# Designing a minibinder against a fasciclin domain

The target is a fasciclin domain-containing protein from Acetobacteraceae.

Target sequence: MQFRRQIMIAAAATLAAPTVLRAQIAPSAQSGSIADALAADGRFGSFIEILQHSGGLATLRGAGNFTLFAPTDAGVDTIPANIRATLTPTPTNTNSSGGQDPVALAAITALHIVDGLHPIASFQAPTTMLRSRNGTMLKVDRTAENNLLVTLGDNAGPGVGGFNMPRPARVLVPVITAANGIILPIDHALLK

Starting binder sequence: SYRDIILDQFEDFRDYMDYYSRDEFWDNLVEYLYDNGLDDYDERDLRRMFDREYREFMREYRAR

Predicted complex (target, then binder):
Amino acid sequence: MQFRRQIMIAAAATLAAPTVLRAQIAPSAQSGSIADALAADGRFGSFIEILQHSGGLATLRGAGNFTLFAPTDAGVDTIPANIRATLTPTPTNTNSSGGQDPVALAAITALHIVDGLHPIASFQAPTTMLRSRNGTMLKVDRTAENNLLVTLGDNAGPGVGGFNMPRPARVLVPVITAANGIILPIDHALLK
Amino acid sequence: SYRDIILDQFEDFRDYMDYYSRDEFWDNLVEYLYDNGLDDYDERDLRRMFDREYREFMREYRAR
């Protein structure tokens, strides 16, 4: 009886240990929505604030599948300060009439969201065109170095400072898979 | 001044200095000048000024 109990305990401990370890390892970005995965990562605090103020976070919790081009905090910092002030007002000036622009918040949020699942392997060389929820086409170029570069498909307007050369955003690896979509981290915010 | 415009481009593209070549920055500057009707410069003198400012900016950029 004790001999059988020792064998059963050892076998159960072996099975339980792999099960427990897999359960502890299993909490990943895949267990929640894009909104949950974005919050759990820690690199996207500034972009989460933009999404909260625009209502985009609620959109990303909604029905359907999404692909999100998510700028890191460093990527949001590349936005010119005058534009960034309209998107992420400081706590001391949140009630200022010049601090926040809800049309700009909605436009930039929708520019970063694409409906459907677009895993990194789906971006074939040389170029994939995607339509953002803003209606603007996103041009995703796969380089010879196997990087993904995202620009706006419409290059007719001048960039920051009136210079026309594109300002691409590079997709950072690894990407994040969530229950309702994929987060493609980018090193620069997309601006129109 | 033309020097100020050259420096404005490099500041606007500070996060892209490794993405584009010096010649691409030059072509972008020339396009900007054309689009804005700025044509009262000697191209060789402007290119020397541009090359000098580019080298100085890249030295600072790469020291980061």
């Amino acid at each position: 009886m004790q001999f059988r109990r020792q064998i059963m305990i050892a076998a159960a401990a072996t099975l339980a240990a792999p099960t427990v370890l897999r359960a502890q390892i299993a909490p990943s970005a895949q267990s929640g929505s894009i909104a949950d995965a974005l919050a759990a990562d820690g690199r996207f605090g500034s972009f989460i604030e933009i999404l909260q103020h625009s209502g985009g976070l609620a959109t990303l919790r909604g029905a359907g599948n999404f692909t999100l081009f998510a700028p890191t905090d460093a990527g949001v910092d590349t936005i010119p300060a005058n534009i960034r002030a309209t998107l992420t007002p400081t706590p001391t000036n949140t009630n200022s009439s010049g601090g926040q622009d809800p049309v700009a918040l909605a436009a930039i949020t929708a520019l970063h969201i694409v409906d459907g699942l677009h895993p990194i392997a789906s971006f074939q060389a040389p170029t994939t065109m995607l339509r953002s929820r803003n209606g603007t086409m996103l041009k995703v170029d796969r380089t010879a170095e196997n990087n993904l570069l995202v620009t706006l498909g419409d290059n007719a307007g001048p960039g920051v400072g009136g210079f026309n050369m594109p300002r691409p955003a590079r997709v950072l690896v690894p990407v994040i898979t969530a229950a309702n979509g994929i987060i493609l981290p980018i090193d620069h915010a997309l601006l129109k | 001044s033309y020097r100020d415009i050259i420096l404005d481009q490099f500041e606007d593209f500070r996060d892209y200095m490794d993405y584009y070549s010096r010649d691409e920055f030059w072509d972008n500057l020339v396009e900007y000048l054309y689009d804005n009707g700025l044509d009262d410069y000697d191209e060789r003198d402007l290119r020397r000024m541009f090359d000098r400012e580019y080298r100085e900016f890249m030295r600072e950029y790469r020291a980061r």

All structures and outcomes here are computational predictions, not laboratory measurements.

## The binder's loop and first helix

Candidate 1 makes the change Y19→F, which is predicted to stabilize the complex greatly. In the binder's loop, Y19 rests against target L149 and P168. F19 keeps those contacts and reaches target D141 and T151, while binder F13 picks up target P168. Without a hydroxyl that is costly to bury, the ring probably settles better against the target's strands. This design becomes the parent, the best so far and the basis for further changes.

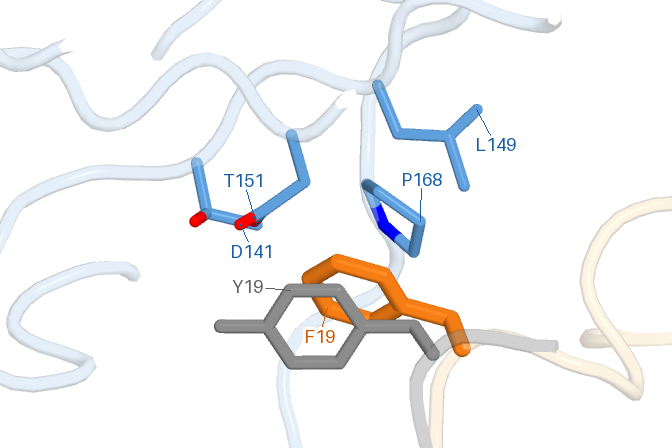
Y19→F near target D141, L149, T151 and P168, with the old binder overlaid on the new pose, the old side chain gray, the new one orange and target residues blue. Each close-up shows one of several predicted models, with close polar atoms joined by dashes; the text follows the consensus of the predictions, so the two can differ.

Candidate 2 tries Q9→L in the first helix, and the predicted effect is negative. Leucine touches target F163 just as glutamine does, but binder I5 and N28 lose that ring, and binder F19 loses target D141. A more hydrophobic side chain seems to add nothing here and may unsettle its neighbors. The parent stays.

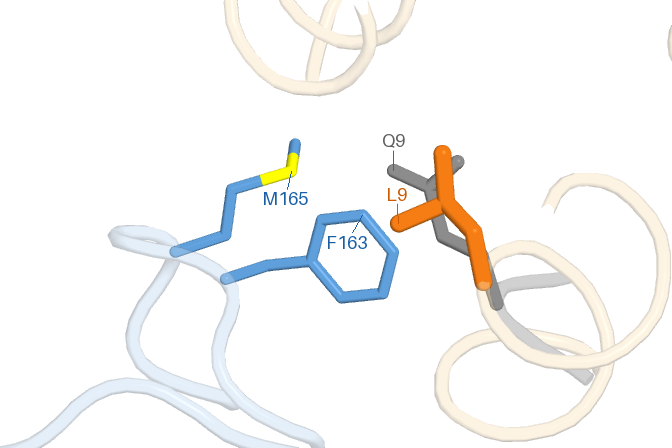
Q9→L beside target F163 and M165.

With Q9→L + D12→K, candidate 3 is predicted to bind more weakly than the parent. L9 still meets target F163, and K12 extends the aspartate's contact with target V160 to G161 and F163. Binder D18 and Y61 gain hydrogen bonds to target T143 and N147, but binder F13, F19 and N28 each give up a contact. Since Q9→L is unfavorable alone, the lysine's own effect is unclear. Neither change is kept.

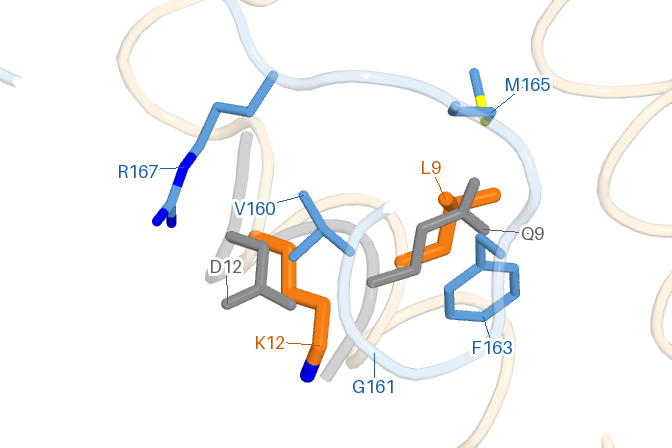
Q9→L + D12→K near target V160, G161, F163, M165 and R167.

Candidate 4, F19→Y + Y32→Q, is predicted to destabilize the complex severely. No reliable binding arrangement emerges. The first change restores the hydroxyl whose removal helped, and the second takes away a ring in the binder's second helix that lies against target G162 and F163. Both plausibly contribute, and both are discarded.

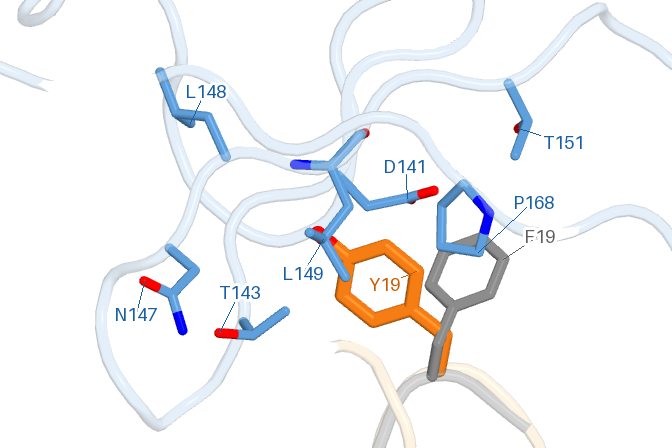
F19→Y overlaid on the parent's pose, near target D141, L149, T151 and P168.

For candidate 5, D12→L + Y34→R, the predicted effect is positive. Where D12 touches only target V160, L12 also reaches F163, and its backbone hydrogen-bonds to target R167. Binder F13 loses target P168. Position 34, in the second helix, has no lasting target contact before or after. Replacing a charge with leucine beside a hydrophobic patch is the likelier explanation, although the changes are not tested separately. Both pass into the new parent.

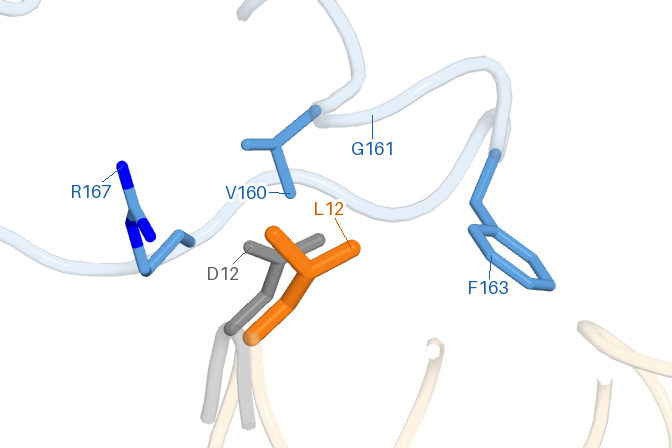
D12→L among target V160, G161, F163 and R167.

Candidate 6 changes the loop with D15→E + Y16→V and is predicted to bind more tightly. D15 has no stable partner in the parent, whereas the longer E15 forms a salt bridge with target R170. V16 gives up the tyrosine's hydrogen bonds to target D187 and H188 but stays against L149, R167, P168 and R170. Binder F13 regains target P168 and binder D18 bonds to target T143, while binder I5 leaves target F163. The added reach at 15 and reduced bulk at 16 may both help seat the loop. This becomes the parent.

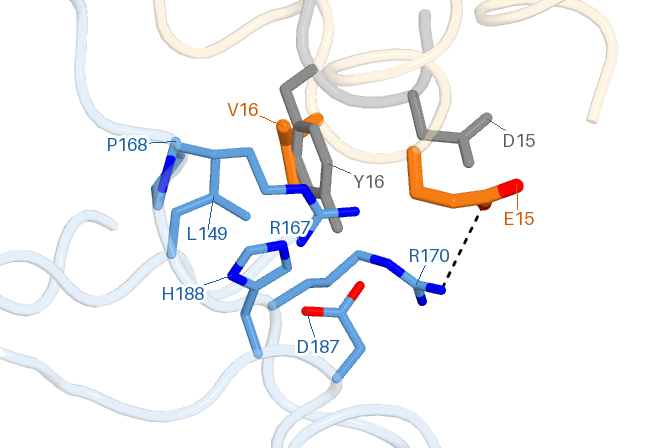
D15→E + Y16→V beside target L149, R167, P168, R170, D187 and H188.

Candidate 7 carries L12→I + E15→R, with a strongly negative predicted effect. The binder cannot be placed with confidence. Isoleucine branches closer to the backbone than leucine and may fit target V160 and F163 differently, while arginine puts a positive charge opposite target R170. This pair alone cannot separate the effects, and the parent is retained.

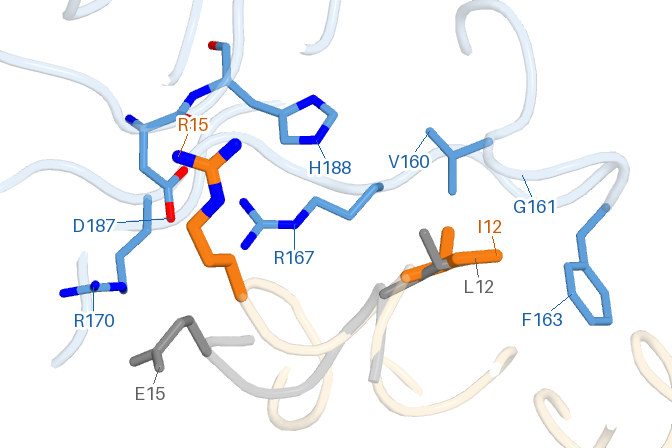
L12→I + E15→R overlaid on the parent's pose, near target V160, F163, R167 and R170.

Candidate 8 makes E15→R alone and is predicted to bind far more weakly. Again there is no dependable pose, so this change suffices to explain candidate 7, leaving the isoleucine's effect unknown. Trading the salt bridge to target R170 for repulsion between like charges is the probable cause. E15 stays.

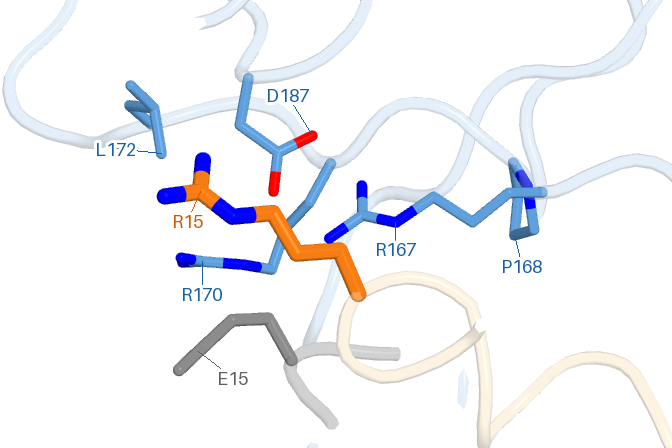
E15→R overlaid on the parent's pose, near target R167, P168, R170, L172 and D187.

## Around the target's V160–P168 loop

In candidate 9, F13→Y + N28→Y is predicted to destabilize the complex greatly. Its docking is uncertain, so the parent's contacts are the only guide. F13, in the first helix, nestles among target V160, M165, P166, R167 and P168, where a hydroxyl may not fit. N28, in the second, touches target F163 and hydrogen-bonds to the backbone of M165, a role a bulky ring would struggle to fill. Either could be responsible, and neither is kept.

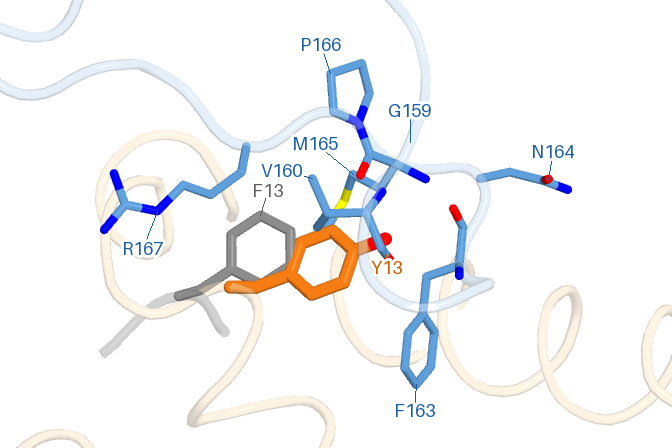
F13→Y overlaid on the parent's pose, near target V160, F163, M165, P166 and R167.

Candidate 10 tests F13→V, and the predicted effect is large and negative. No trustworthy complex results. Valine is hydrophobic but probably too short to span the surface from target V160 to P168. Together with candidate 9, this suggests that the site needs phenylalanine's particular size and nonpolar ring. The parent keeps F13.

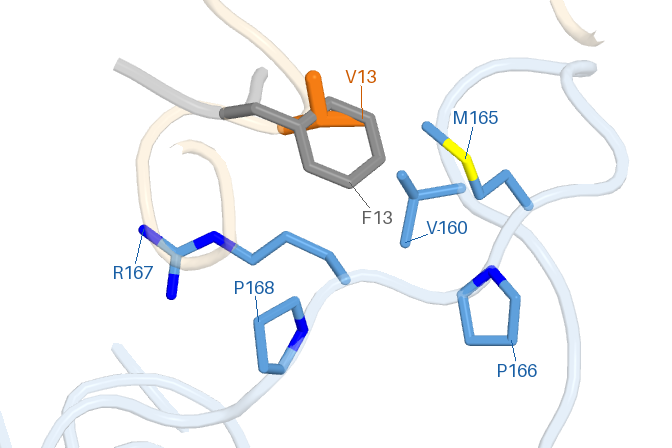
F13→V overlaid on the parent's pose, beside target V160, M165, P166, R167 and P168.

Y32→D gives candidate 11, which is predicted to bind much more weakly. The tyrosine covers target G162 and F163, but the aspartate holds no lasting contact. Binder Q9 also loses target F163, and binder L12 and F13 lose target V160, while binder Y20 gains target P158. A broad ring suits the flat surface at a glycine, and here it appears to hold the target's loop against the first helix too. The change is dropped.

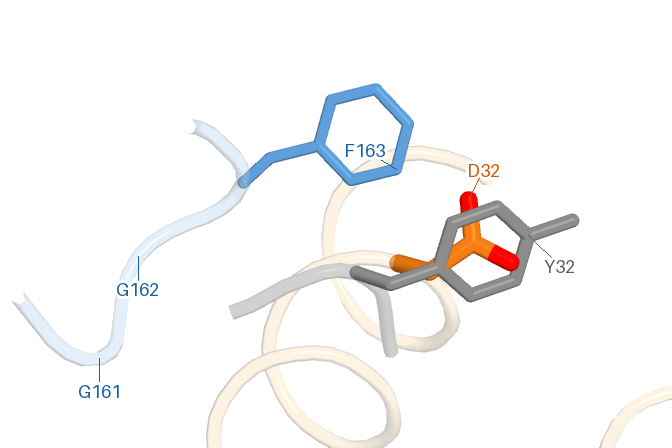
Y32→D near target G161, G162 and F163.

## Contacts across the helices and loop

Candidate 12 combines Q9→H + R62→E, and a large destabilization is predicted. The binder's position becomes uncertain. Histidine puts a rigid ring where flexible glutamine meets target F163. In the third helix, E62 replaces a salt bridge to target E145 with a pairing of like charges. That reversal is a plausible cause, but it is not isolated. The parent stands.

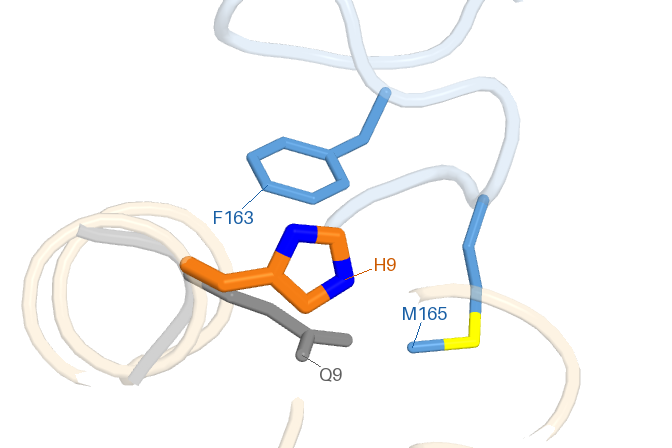
Q9→H overlaid on the parent's pose, beside target F163 and M165.

The predicted effect of candidate 13, V16→W + Y32→K, is strongly negative. No convincing pose is found. Tryptophan may crowd the space between target L149, R167, P168 and R170, though tyrosine fits there in earlier parents. Lysine removes the ring from target G162 and F163, as in other unfavorable changes at 32, so tryptophan cannot be singled out. Both are set aside.

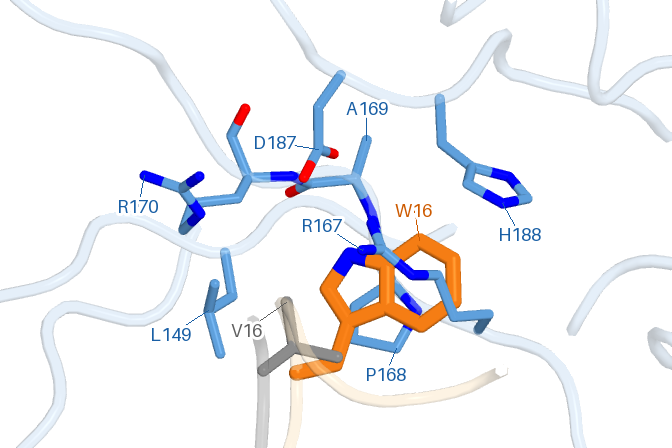
V16→W overlaid on the parent's pose, among target L149, R167, P168, R170 and H188.

Candidate 14 alters the second helix with F25→L + E31→F and is predicted to bind far more weakly. Its placement is unreliable. In the parent, F25 leans on target M165 and E31 hydrogen-bonds to target N164. Leucine offers the methionine less surface, and phenylalanine cannot make the hydrogen bond, so either loss could matter. The parent is unchanged.

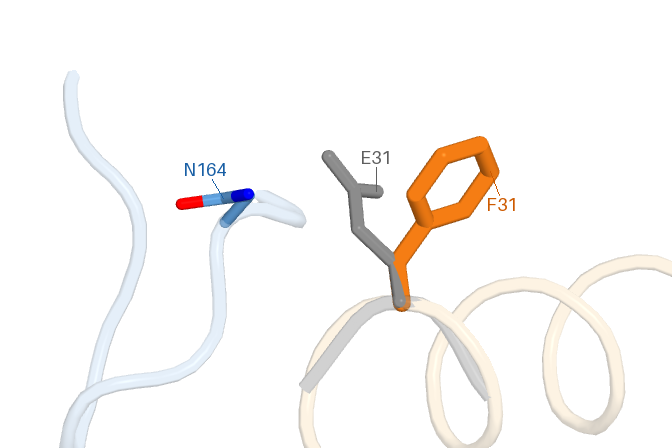
E31→F overlaid on the parent's pose, beside target N164.

Candidate 15, F19→S + Y20→E, is predicted to destabilize the complex sharply. It yields no well-defined arrangement. Serine is probably too small to replace F19 against target L149, T151 and P168. Glutamate puts a charge where Y20 covers target M165 and P166 and hydrogen-bonds to the proline's backbone. Losing both rings likely strips the binder's loop of much of its nonpolar contact, though their shares are unknown. Neither change is kept.

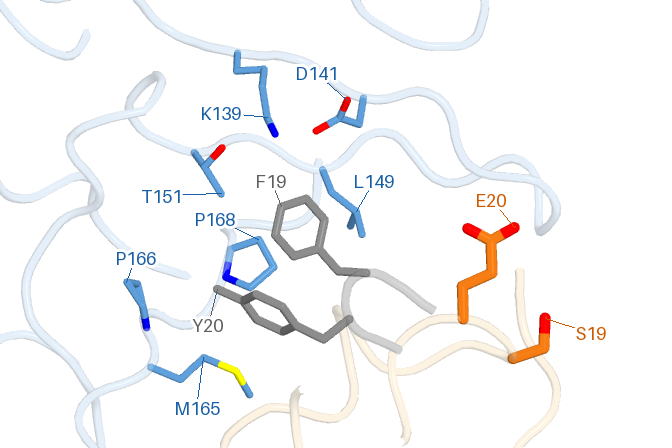
F19→S + Y20→E overlaid on the parent's pose, near target D141, L149, T151, M165, P166 and P168.

## The whole interface

The best design overall is candidate 6, carrying D12→L + D15→E + Y16→V + Y19→F + Y34→R. It is predicted to bind far more tightly than the starting design, with a confidently modelled interface.

Final binder sequence: SYRDIILDQFELFREVMDFYSRDEFWDNLVEYLRDNGLDDYDERDLRRMFDREYREFMREYRAR

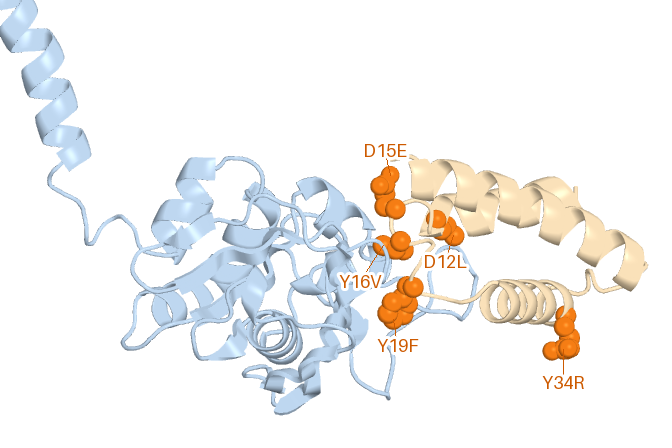
The final complex, with the target pale blue, the binder pale orange and side chains that differ from the start as orange spheres.

The predictions favor a binder that covers the target's V160–P168 loop and adjacent strands with well-fitted nonpolar side chains. The clearest cases, each tested singly, are phenylalanine at binder 13 against the loop, phenylalanine at 19 over target L149 and P168, and tyrosine at 32 against target G162 and F163. Binder L12, V16, Y20 and F25 complete this surface, though their evidence comes from paired changes.

Around it, the predictions favor glutamate at binder 15 facing target R170, and glutamine over leucine at 9. With less certainty, they support keeping binder N28 for the backbone of target M165, E31 for target N164 and R62 for target E145. They argue against a positive charge at 15, a hydroxyl on the ring at 19, and small or charged replacements for the central aromatic residues.